Designing a minibinder for a Bacteroidota N-acetyltransferase

This site on a Bacteroidota N-acetyltransferase mixes aromatic and aliphatic side chains with charged groups and exposed backbone. A binder must cover the nonpolar surface while finding partners for the polar groups it shields from water.

Target sequence: MNTTIPKSYQIETPRFRLRIPSEADIPFVFSASRYEGFNDGMLWEPPESIEELKAPLSRSISAWQKGEGFSFTVDDKKTNQPLGRISIRITKEPGRWNVGFWTHPESQGKGIMTECLKAVLAFGFEKLMAEKIEACHALWNVASEKVLKRNGMQFEKYLEKGFLKKGKWVPENLLVITRSEWEKIR

Starting 68-residue minibinder: MTIDERVRERMRRVLREDFPDADTRAALLYLFDTDAEFREYMRQALDLDDDEFTRQLRLAYNPDEYYV

Structure prediction before any mutation:
């Protein structure tokens, strides 16, 4: 058992509260998948119904309990409404964790993930004892690239076969920040 | 041996090597056996080397938070 984080654990930033997802989030997640273009950066095709989102939620909670991955719903502190998701999960390499995120289309362009990623990096390095944290962005996804670089993550390598979408490989850049690099900018 | 049988056999090997939790390994094989979209994804990854195949397997298991 690597690290035990209780399900009630929350991360706070100046504007946001990050918490374990729940079934109440399913309509919010479904609504994001209805926007044209949103799913271009997602591995799966959009769900056909809210029912399809129950199994993924169950897997996220199970991963949290096992310490293998921690998904957070991002709530606006002012409205208590969900705005997006950010997660951190193990990789094949010990001490190396991977981060991913998405913002609901109606909430994009507000600096949400730049702020949330800063907090999730601190969580990864301080609570999970990560040695390195990586993240990928598709070459076309300039917004995600900016979020990563503003948090001090730097190019490590090019992935010609980043993820598969509609039968075609989408190339990605893999960016990394080490614990020692993070400590210098915390 | 069918393509799906080849993929499943490769999954068994990389799961044993790189996925320490037995329940996670079982869940991934169950997902392969019951989810056509997951099967298709892993089918397309068959020509990758083991490190790349393992990375894709972890991505495909992460159900709703793949990012770009």
């Amino acid at each position: 058992m690597n690290t035990t984080i209780p399900k009630s654990y929350q991360i706070e930033t100046p504007r946001f509260r990050l918490r374990i997802p729940s079934e109440a989030d399913i309509p919010f997640v479904f609504s994001a998948s209805r926007y044209e273009g949103f799913n271009d950066g997602m591995l799966w095709e959009p769900p056909e119904s809210i029912e399809e989102l129950k199994a993924p939620l169950s897997r996220s909670i199970s991963a949290w309990q096992k310490g293998e991955g921690f998904s957070f719903t991002v709530d606006d502190k002012k409205t208590n409404q969900p705005l997006g998701r950010i997660s951190i999960r193990i990789t094949k390499e010990p001490g190396r964790w991977n981060v991913g995120f998405w913002t609901h289309p109606e909430s994009q362009g507000k600096g949400i993930m730049t702020e949330c990623l800063k907090a999730v990096l601190a969580f990864g390095f301080e609570k999970l004892m990560a040695e390195k944290i990586e993240a990928c962005h598709a070459l076309w996804n300039v917004a995600s690239e900016k979020v990563l670089k503003r948090n001090g993550m730097q190019f490590e390598k090019y992935l010609e076969k980043g993820f598969l979408k509609k039968g075609k490989w989408v190339p990605e850049n893999l960016l990394v920040i080490t614990r020692s690099e993070w400590e210098k900018i915390r | 041996m069918t393509i799906d049988e080849r993929v499943r056999e490769r999954m068994r090997r990389v799961l044993r090597e790189d996925f320490p939790d037995a329940d996670t390994r079982a869940a991934l094989l169950y997902l392969f056996d019951t989810d056509a979209e997951f099967r298709e994804y892993m089918r397309q990854a068959l020509d990758l080397d083991d490190d790349e195949f393992t990375r894709q397997l972890r991505l495909a298991y992460n159900p709703d938070e793949y990012y770009v």

Every effect described here comes from a computed assessment of a predicted interface, so neither structures nor outcomes are measured. Each variant is made from, and compared with, the template, meaning the best design so far. Residues belong to the binder unless marked as the target's.

1. What do the helical replacements Leu31 to Gly, Ala45 to Glu and Tyr61 to Leu do? Prediction: They are expected to hurt greatly. The template's Tyr61 lies against target Arg59, but the variant cannot be placed reliably. Glycine may weaken helix 2, though no replacement is tested alone.

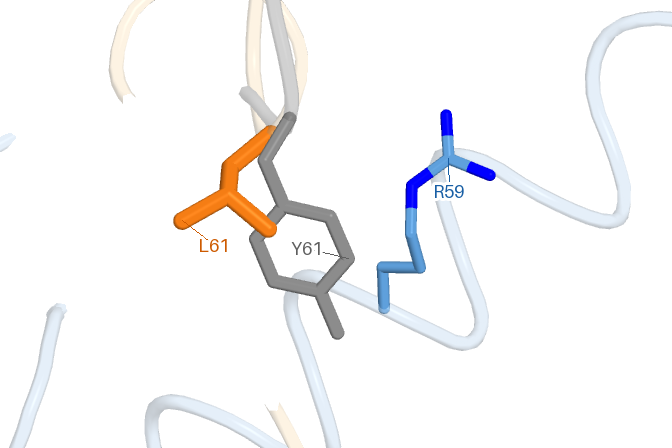
Tyr61 to Leu beside target Arg59, with the old side chain gray, the new one orange and the target blue. Dashes in these pictures mark polar contacts in a single prediction; the discussion ignores those that don't recur across predictions.

2. How do Leu59 to Val in helix 4 and Glu65 to Gln in the C-terminal tail fare? Prediction: Expected affinity is much lower. Both positions go from glancing contact to packing, on target Leu43 and Trp44 respectively. However, Glu37 and Ala60 leave that tryptophan, which may outweigh the gains.

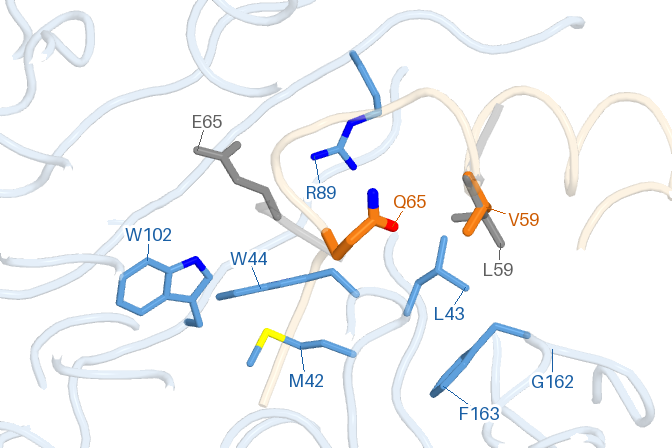
Glu65 to Gln and Leu59 to Val near target Met42, Leu43 and Trp44.

3. What follows from Tyr61 to Gly and Asn62 to Val, where helix 4 ends? Prediction: Modelled affinity is lower. The old side chains rest on target Arg59 and Arg89, which the new residues only graze, suggesting that the lost packing matters.

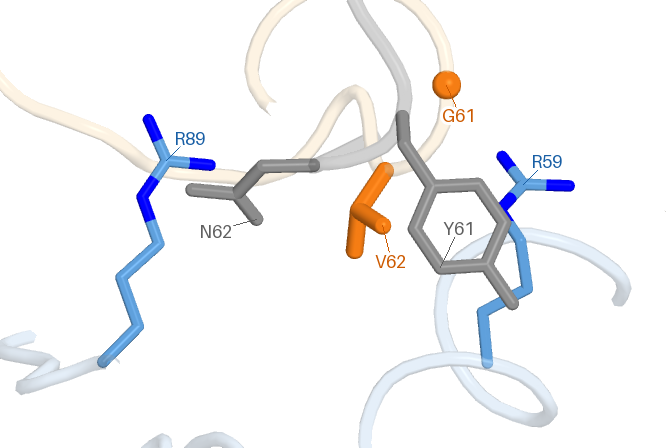
Asn62 to Val and Tyr61 to Gly with target Arg59 and Arg89.

4. What about Asp18 to Glu in helix 1, with Tyr61 to Arg? Prediction: The pair is expected to hurt badly. Glu18 keeps the salt bridge to target Lys92. Position 61 leaves target Arg59 to pair with target Glu68, which loses its hydrogen bond from Thr24. The new charge pair may not repay the contacts it displaces.

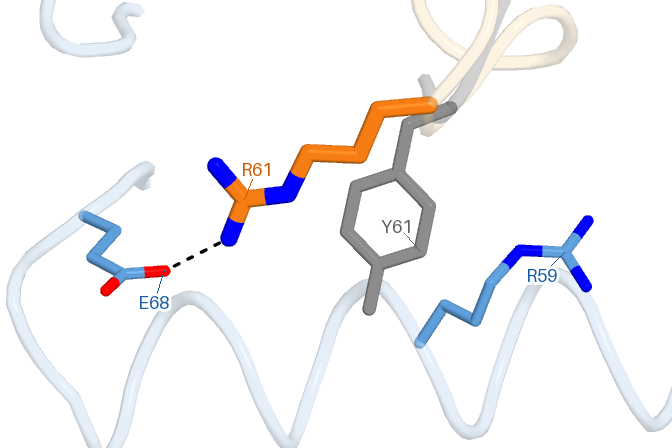
Tyr61 to Arg with target Arg59 and Glu68.

5. What happens with Asp64 to Gly, Tyr66 to Gly and Tyr67 to Asn in the tail? Prediction: Computed affinity is higher, and this variant becomes the template. The tail gives up its aromatic packing and Asp64's salt bridge to target Arg85. In return, Asn67 hydrogen-bonds to target Glu172 and the backbone of target Leu43, and pairs backbone to backbone with target Phe101. A slimmer, more flexible tail plausibly reaches these partners more easily.

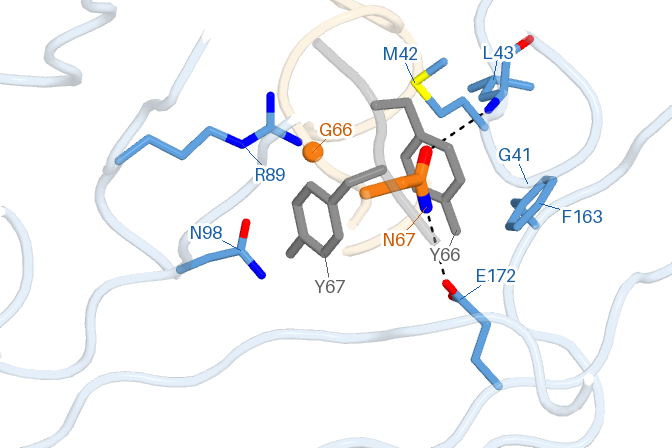
Tyr67 to Asn and Tyr66 to Gly near target Met42, Leu43, Arg89 and Glu172.

6. How do Glu37 to Lys in helix 3 and Val68 to Ala at the tail's tip compare? Prediction: They are expected to help, and both carry forward. Position 37 has no stable contact before or after. Ala68 keeps the backbone hydrogen bonds to target Cys136, Asn141 and Ser144 and sits against target Phe101 and Leu148, where a methyl group may fit better than branched valine.

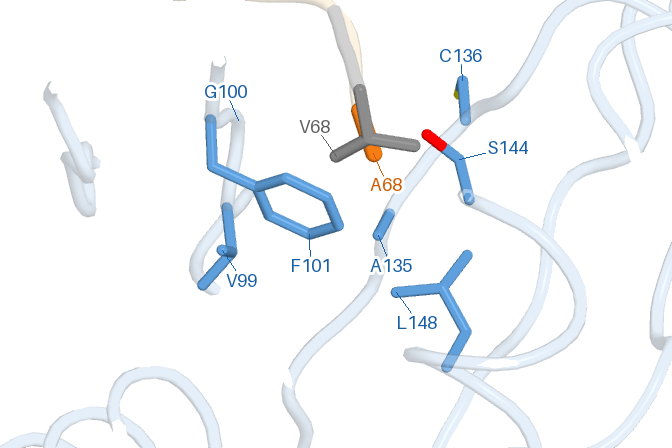
Val68 to Ala among target Phe101, Cys136, Ser144 and Leu148.

7. What comes of Asp21 to Thr in a loop, Tyr41 to Asn in helix 3 and Arg58 to Lys in helix 4? Prediction: Modelled affinity is far lower. The original residues touch target Lys66, Leu164 and Thr91, respectively, among others. No dependable pose emerges for the variant, so blaming the loss of Tyr41's broad ring is only a guess.

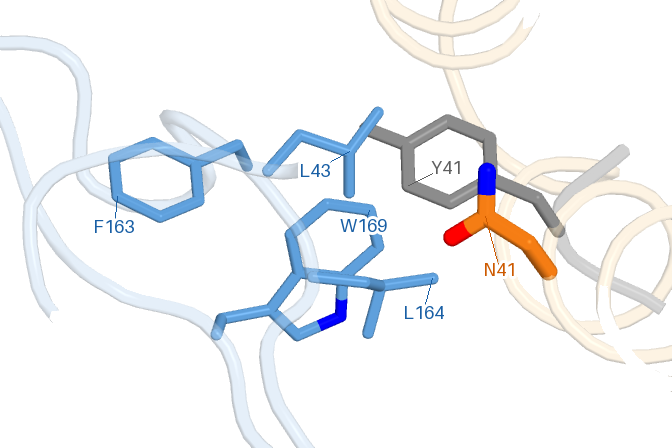
Tyr41 to Asn with target Leu43 and Leu164.

8. What is the effect of Leu59 to Ile with Glu65 to Asp? Prediction: This is expected to hurt. Ile59 still meets target Leu43. The shorter Asp65 holds target Ser71 and Ser87 but loses the hydrogen bond to target Ser60 and the salt bridge to target Arg89, perhaps leaving its charge poorly compensated.

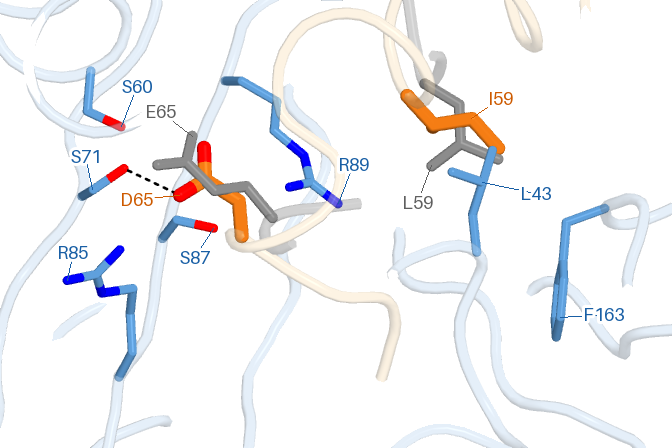
Glu65 to Asp and Leu59 to Ile near target Leu43, Ser60, Ser71 and Arg89.

9. What if Glu65 to Asp comes with Arg10 to Lys in helix 1 and Asp21 to Asn? Prediction: Expected affinity is higher, and all three enter the template. This time Asp65 finds a salt bridge, with target Arg85. Neutral Asn21 gives up its charge pairing with target Lys66 but escapes repulsion from target Glu68, while position 10 makes no lasting contact. Elsewhere, Lys37 pairs with target Glu52. The value of Asp65 seems to depend on its company.

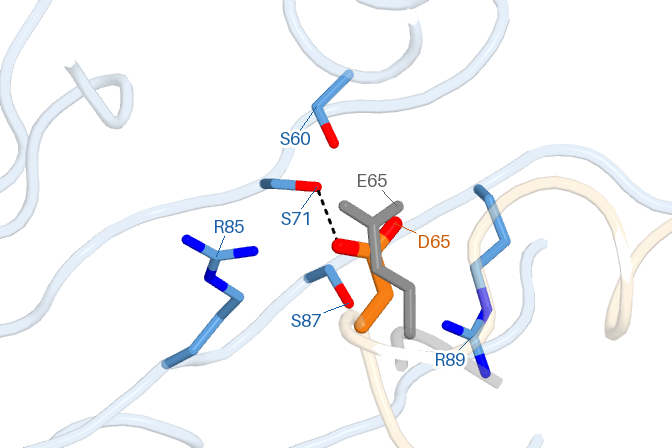
Glu65 to Asp with target Ser71, Arg85, Ser87 and Arg89.

10. How does Asp18 to Thr fare alongside the loop replacements Leu48 to Phe and Pro63 to Ala? Prediction: Computed affinity is much lower. All three keep their packing partners, but Thr18 cannot form the salt bridge to target Lys92. Losing that charge, or proline's restraint on the tail, could be responsible.

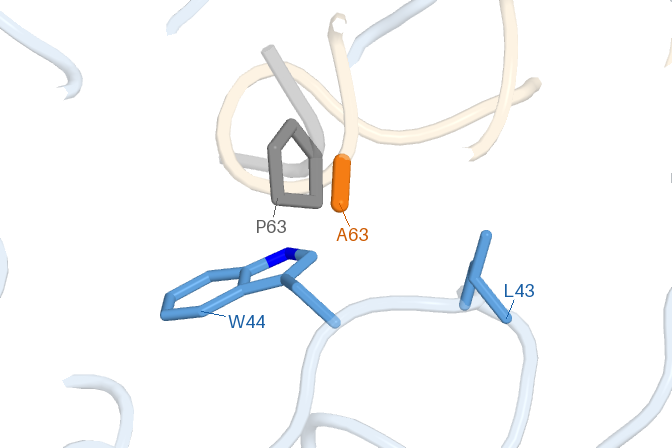
Pro63 to Ala beside target Leu43 and Trp44.

11. What do Thr24 to Asn in helix 2, and Asp51 to Trp and Leu59 to Ile in helix 4, do? Prediction: They are expected to hurt severely. Asn24 preserves the hydrogen bonds to target Lys66 and Glu68, and Ile59 meets target Leu43. Trp51 trades the salt bridge with target Lys92 for packing on target Lys157 and Leu159, possibly a poor exchange.

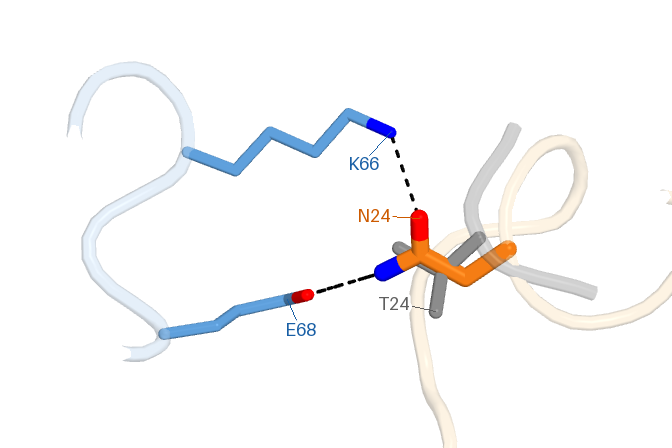
Thr24 to Asn with target Lys66 and Glu68.

12. What about Pro63 to Lys, Asp65 to Glu and Asn67 to Tyr in the tail? Prediction: Modelled affinity is lower. Lys63 keeps proline's neighbours, but Glu65 loses the salt bridge to target Arg85. Tyr67 lacks asparagine's hydrogen bonds to target Phe101 and Glu172, and its bulk may be no substitute.

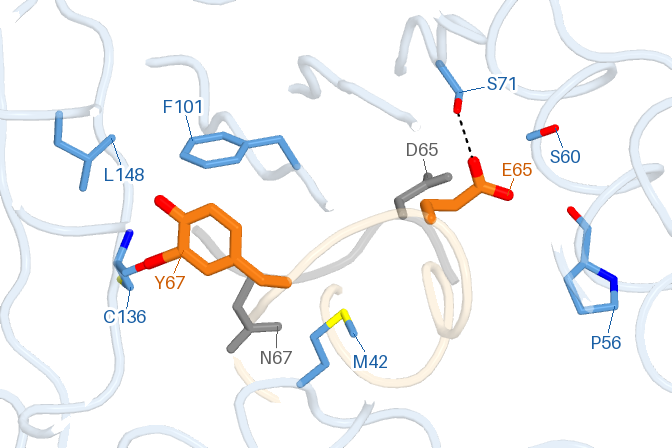
Asn67 to Tyr and Asp65 to Glu near target Met42, Ser60, Ser71 and Phe101.

13. What follows from Arg58 to Lys, Tyr61 to Ile and Ala68 to Ile? Prediction: Much lower affinity is expected. Lys58 no longer packs against target Ile90, nor Ile61 against target Arg59. Ile68 packs widely but loses the backbone hydrogen bonds to target Cys136 and Ser144. Asn67 also loses hydrogen bonds, suggesting that a bulky tip displaces the tail.

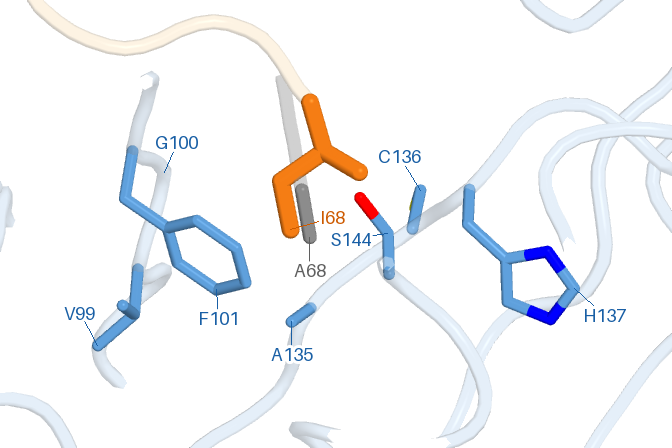
Ala68 to Ile among target Phe101, Cys136, His137 and Ser144.

14. How do Asp18 to Ser and Ala68 to Glu compare? Prediction: Together they are expected to hurt. Ser18 touches target Lys92 without a salt bridge. The binder's Glu68 shifts its backbone pairing from target Cys136 to target Phe101, which Asn67 releases. Either the missing charge pair or this shift may be costly.

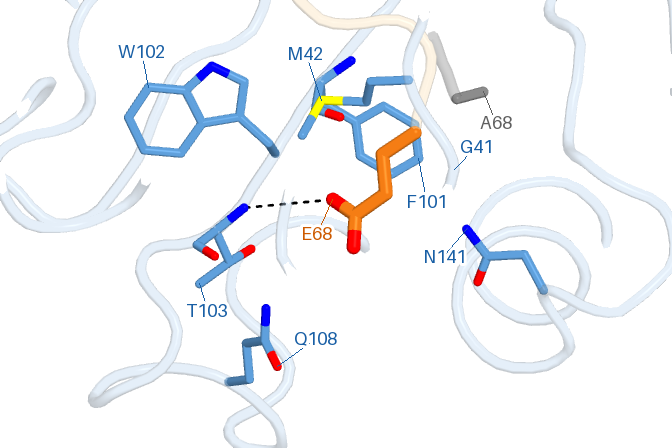
Ala68 to Glu near target Met42, Phe101, Trp102 and Thr103.

15. What happens with Gln44 to Leu in helix 3 and Arg55 to Ser in helix 4? Prediction: Computed affinity is far lower. Leu44 rests on target Leu164, as glutamine does. Ser55 loses both arginine's salt bridge to target Glu172 and its hydrogen bond to the backbone of target Gly162, making it the likelier cause.

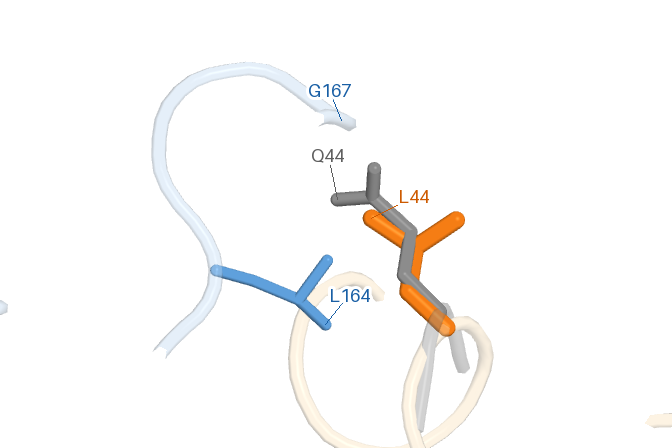
Gln44 to Leu with target Leu164 and Gly167.

16. What comes of combining Asp18 to Ser, Arg58 to Lys and Ala68 to Ile? Prediction: The combination is expected to hurt greatly. Ser18 only brushes target Lys92, and Lys58 leaves target Ile90. Ile68 moves to target Leu43, Phe163 and Glu172 and loses its backbone hydrogen bonds, again suggesting limited room where alanine sits.

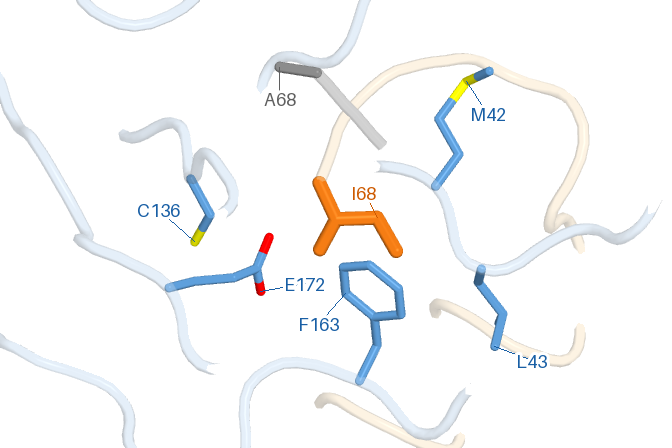
Ala68 to Ile near target Leu43, Phe163 and Glu172, with the old binder laid onto the new pose.

17. What is the effect of Arg55 to His and Gln56 to Tyr in helix 4, with Gly64 to Asp? Prediction: Expected affinity is lower. Tyr56 adds packing on target Leu43 and Phe163, and Asp64 pairs with target Arg85. These gains apparently fail to offset the losses: His55 lacks the salt bridge to target Glu172, both helix positions lose hydrogen bonds to target Gly162, and Tyr41 leaves target Leu164.

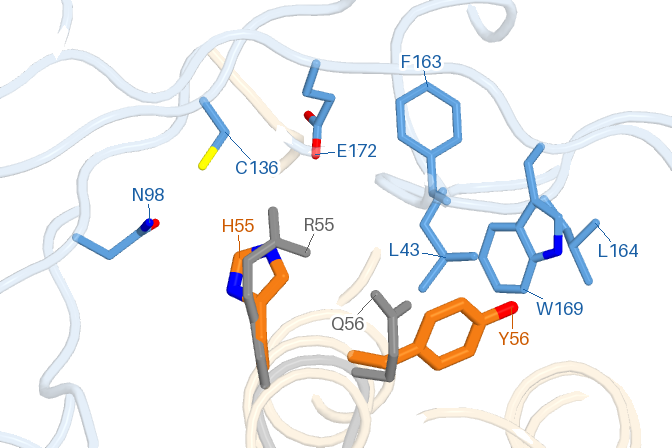
Gln56 to Tyr and Arg55 to His near target Leu43, Phe163, Trp169 and Glu172.

The best design is variant 9, whose interface is modelled with confidence and whose predicted affinity is much higher than the starting design's.

Final sequence: MTIDERVREKMRRVLREDFPNADTRAALLYLFDTDAKFREYMRQALDLDDDEFTRQLRLAYNPGDGNA

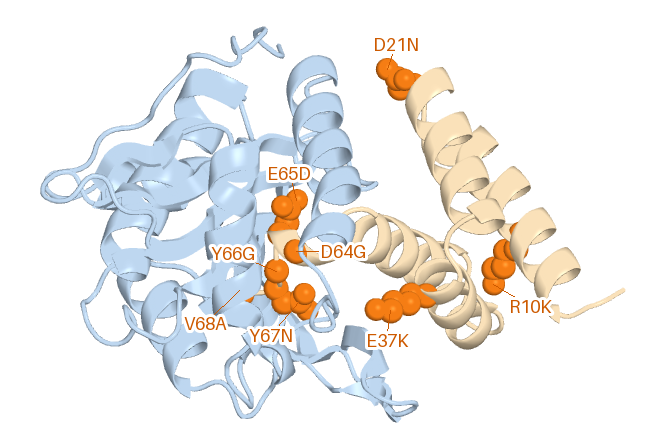
The final complex, with the target pale blue, the binder pale orange and side chains that differ from the start as orange spheres.

The predictions favor a slim tail whose backbone can hydrogen-bond to the target. It has Pro63 against target Leu43 and Trp44, glycines at 64 and 66, an acid at 65 paired with a target arginine, Asn67 bonded to target Phe101 and Glu172, and a small Ala68 beside target Cys136.

On the helical body, they favor aspartates at 18 and 51 for target Lys92, neutral Asn21 near target Glu68, and Arg55 and Gln56 as donors to the backbone of target Gly162. Tyr41, Arg58 and Tyr61 supply packing. They disfavor bulk at 67 or 68, removing the charges at 18, 51 or 55, and β-branched residues at 59. Because every variant combines replacements, each of these preferences remains an inference.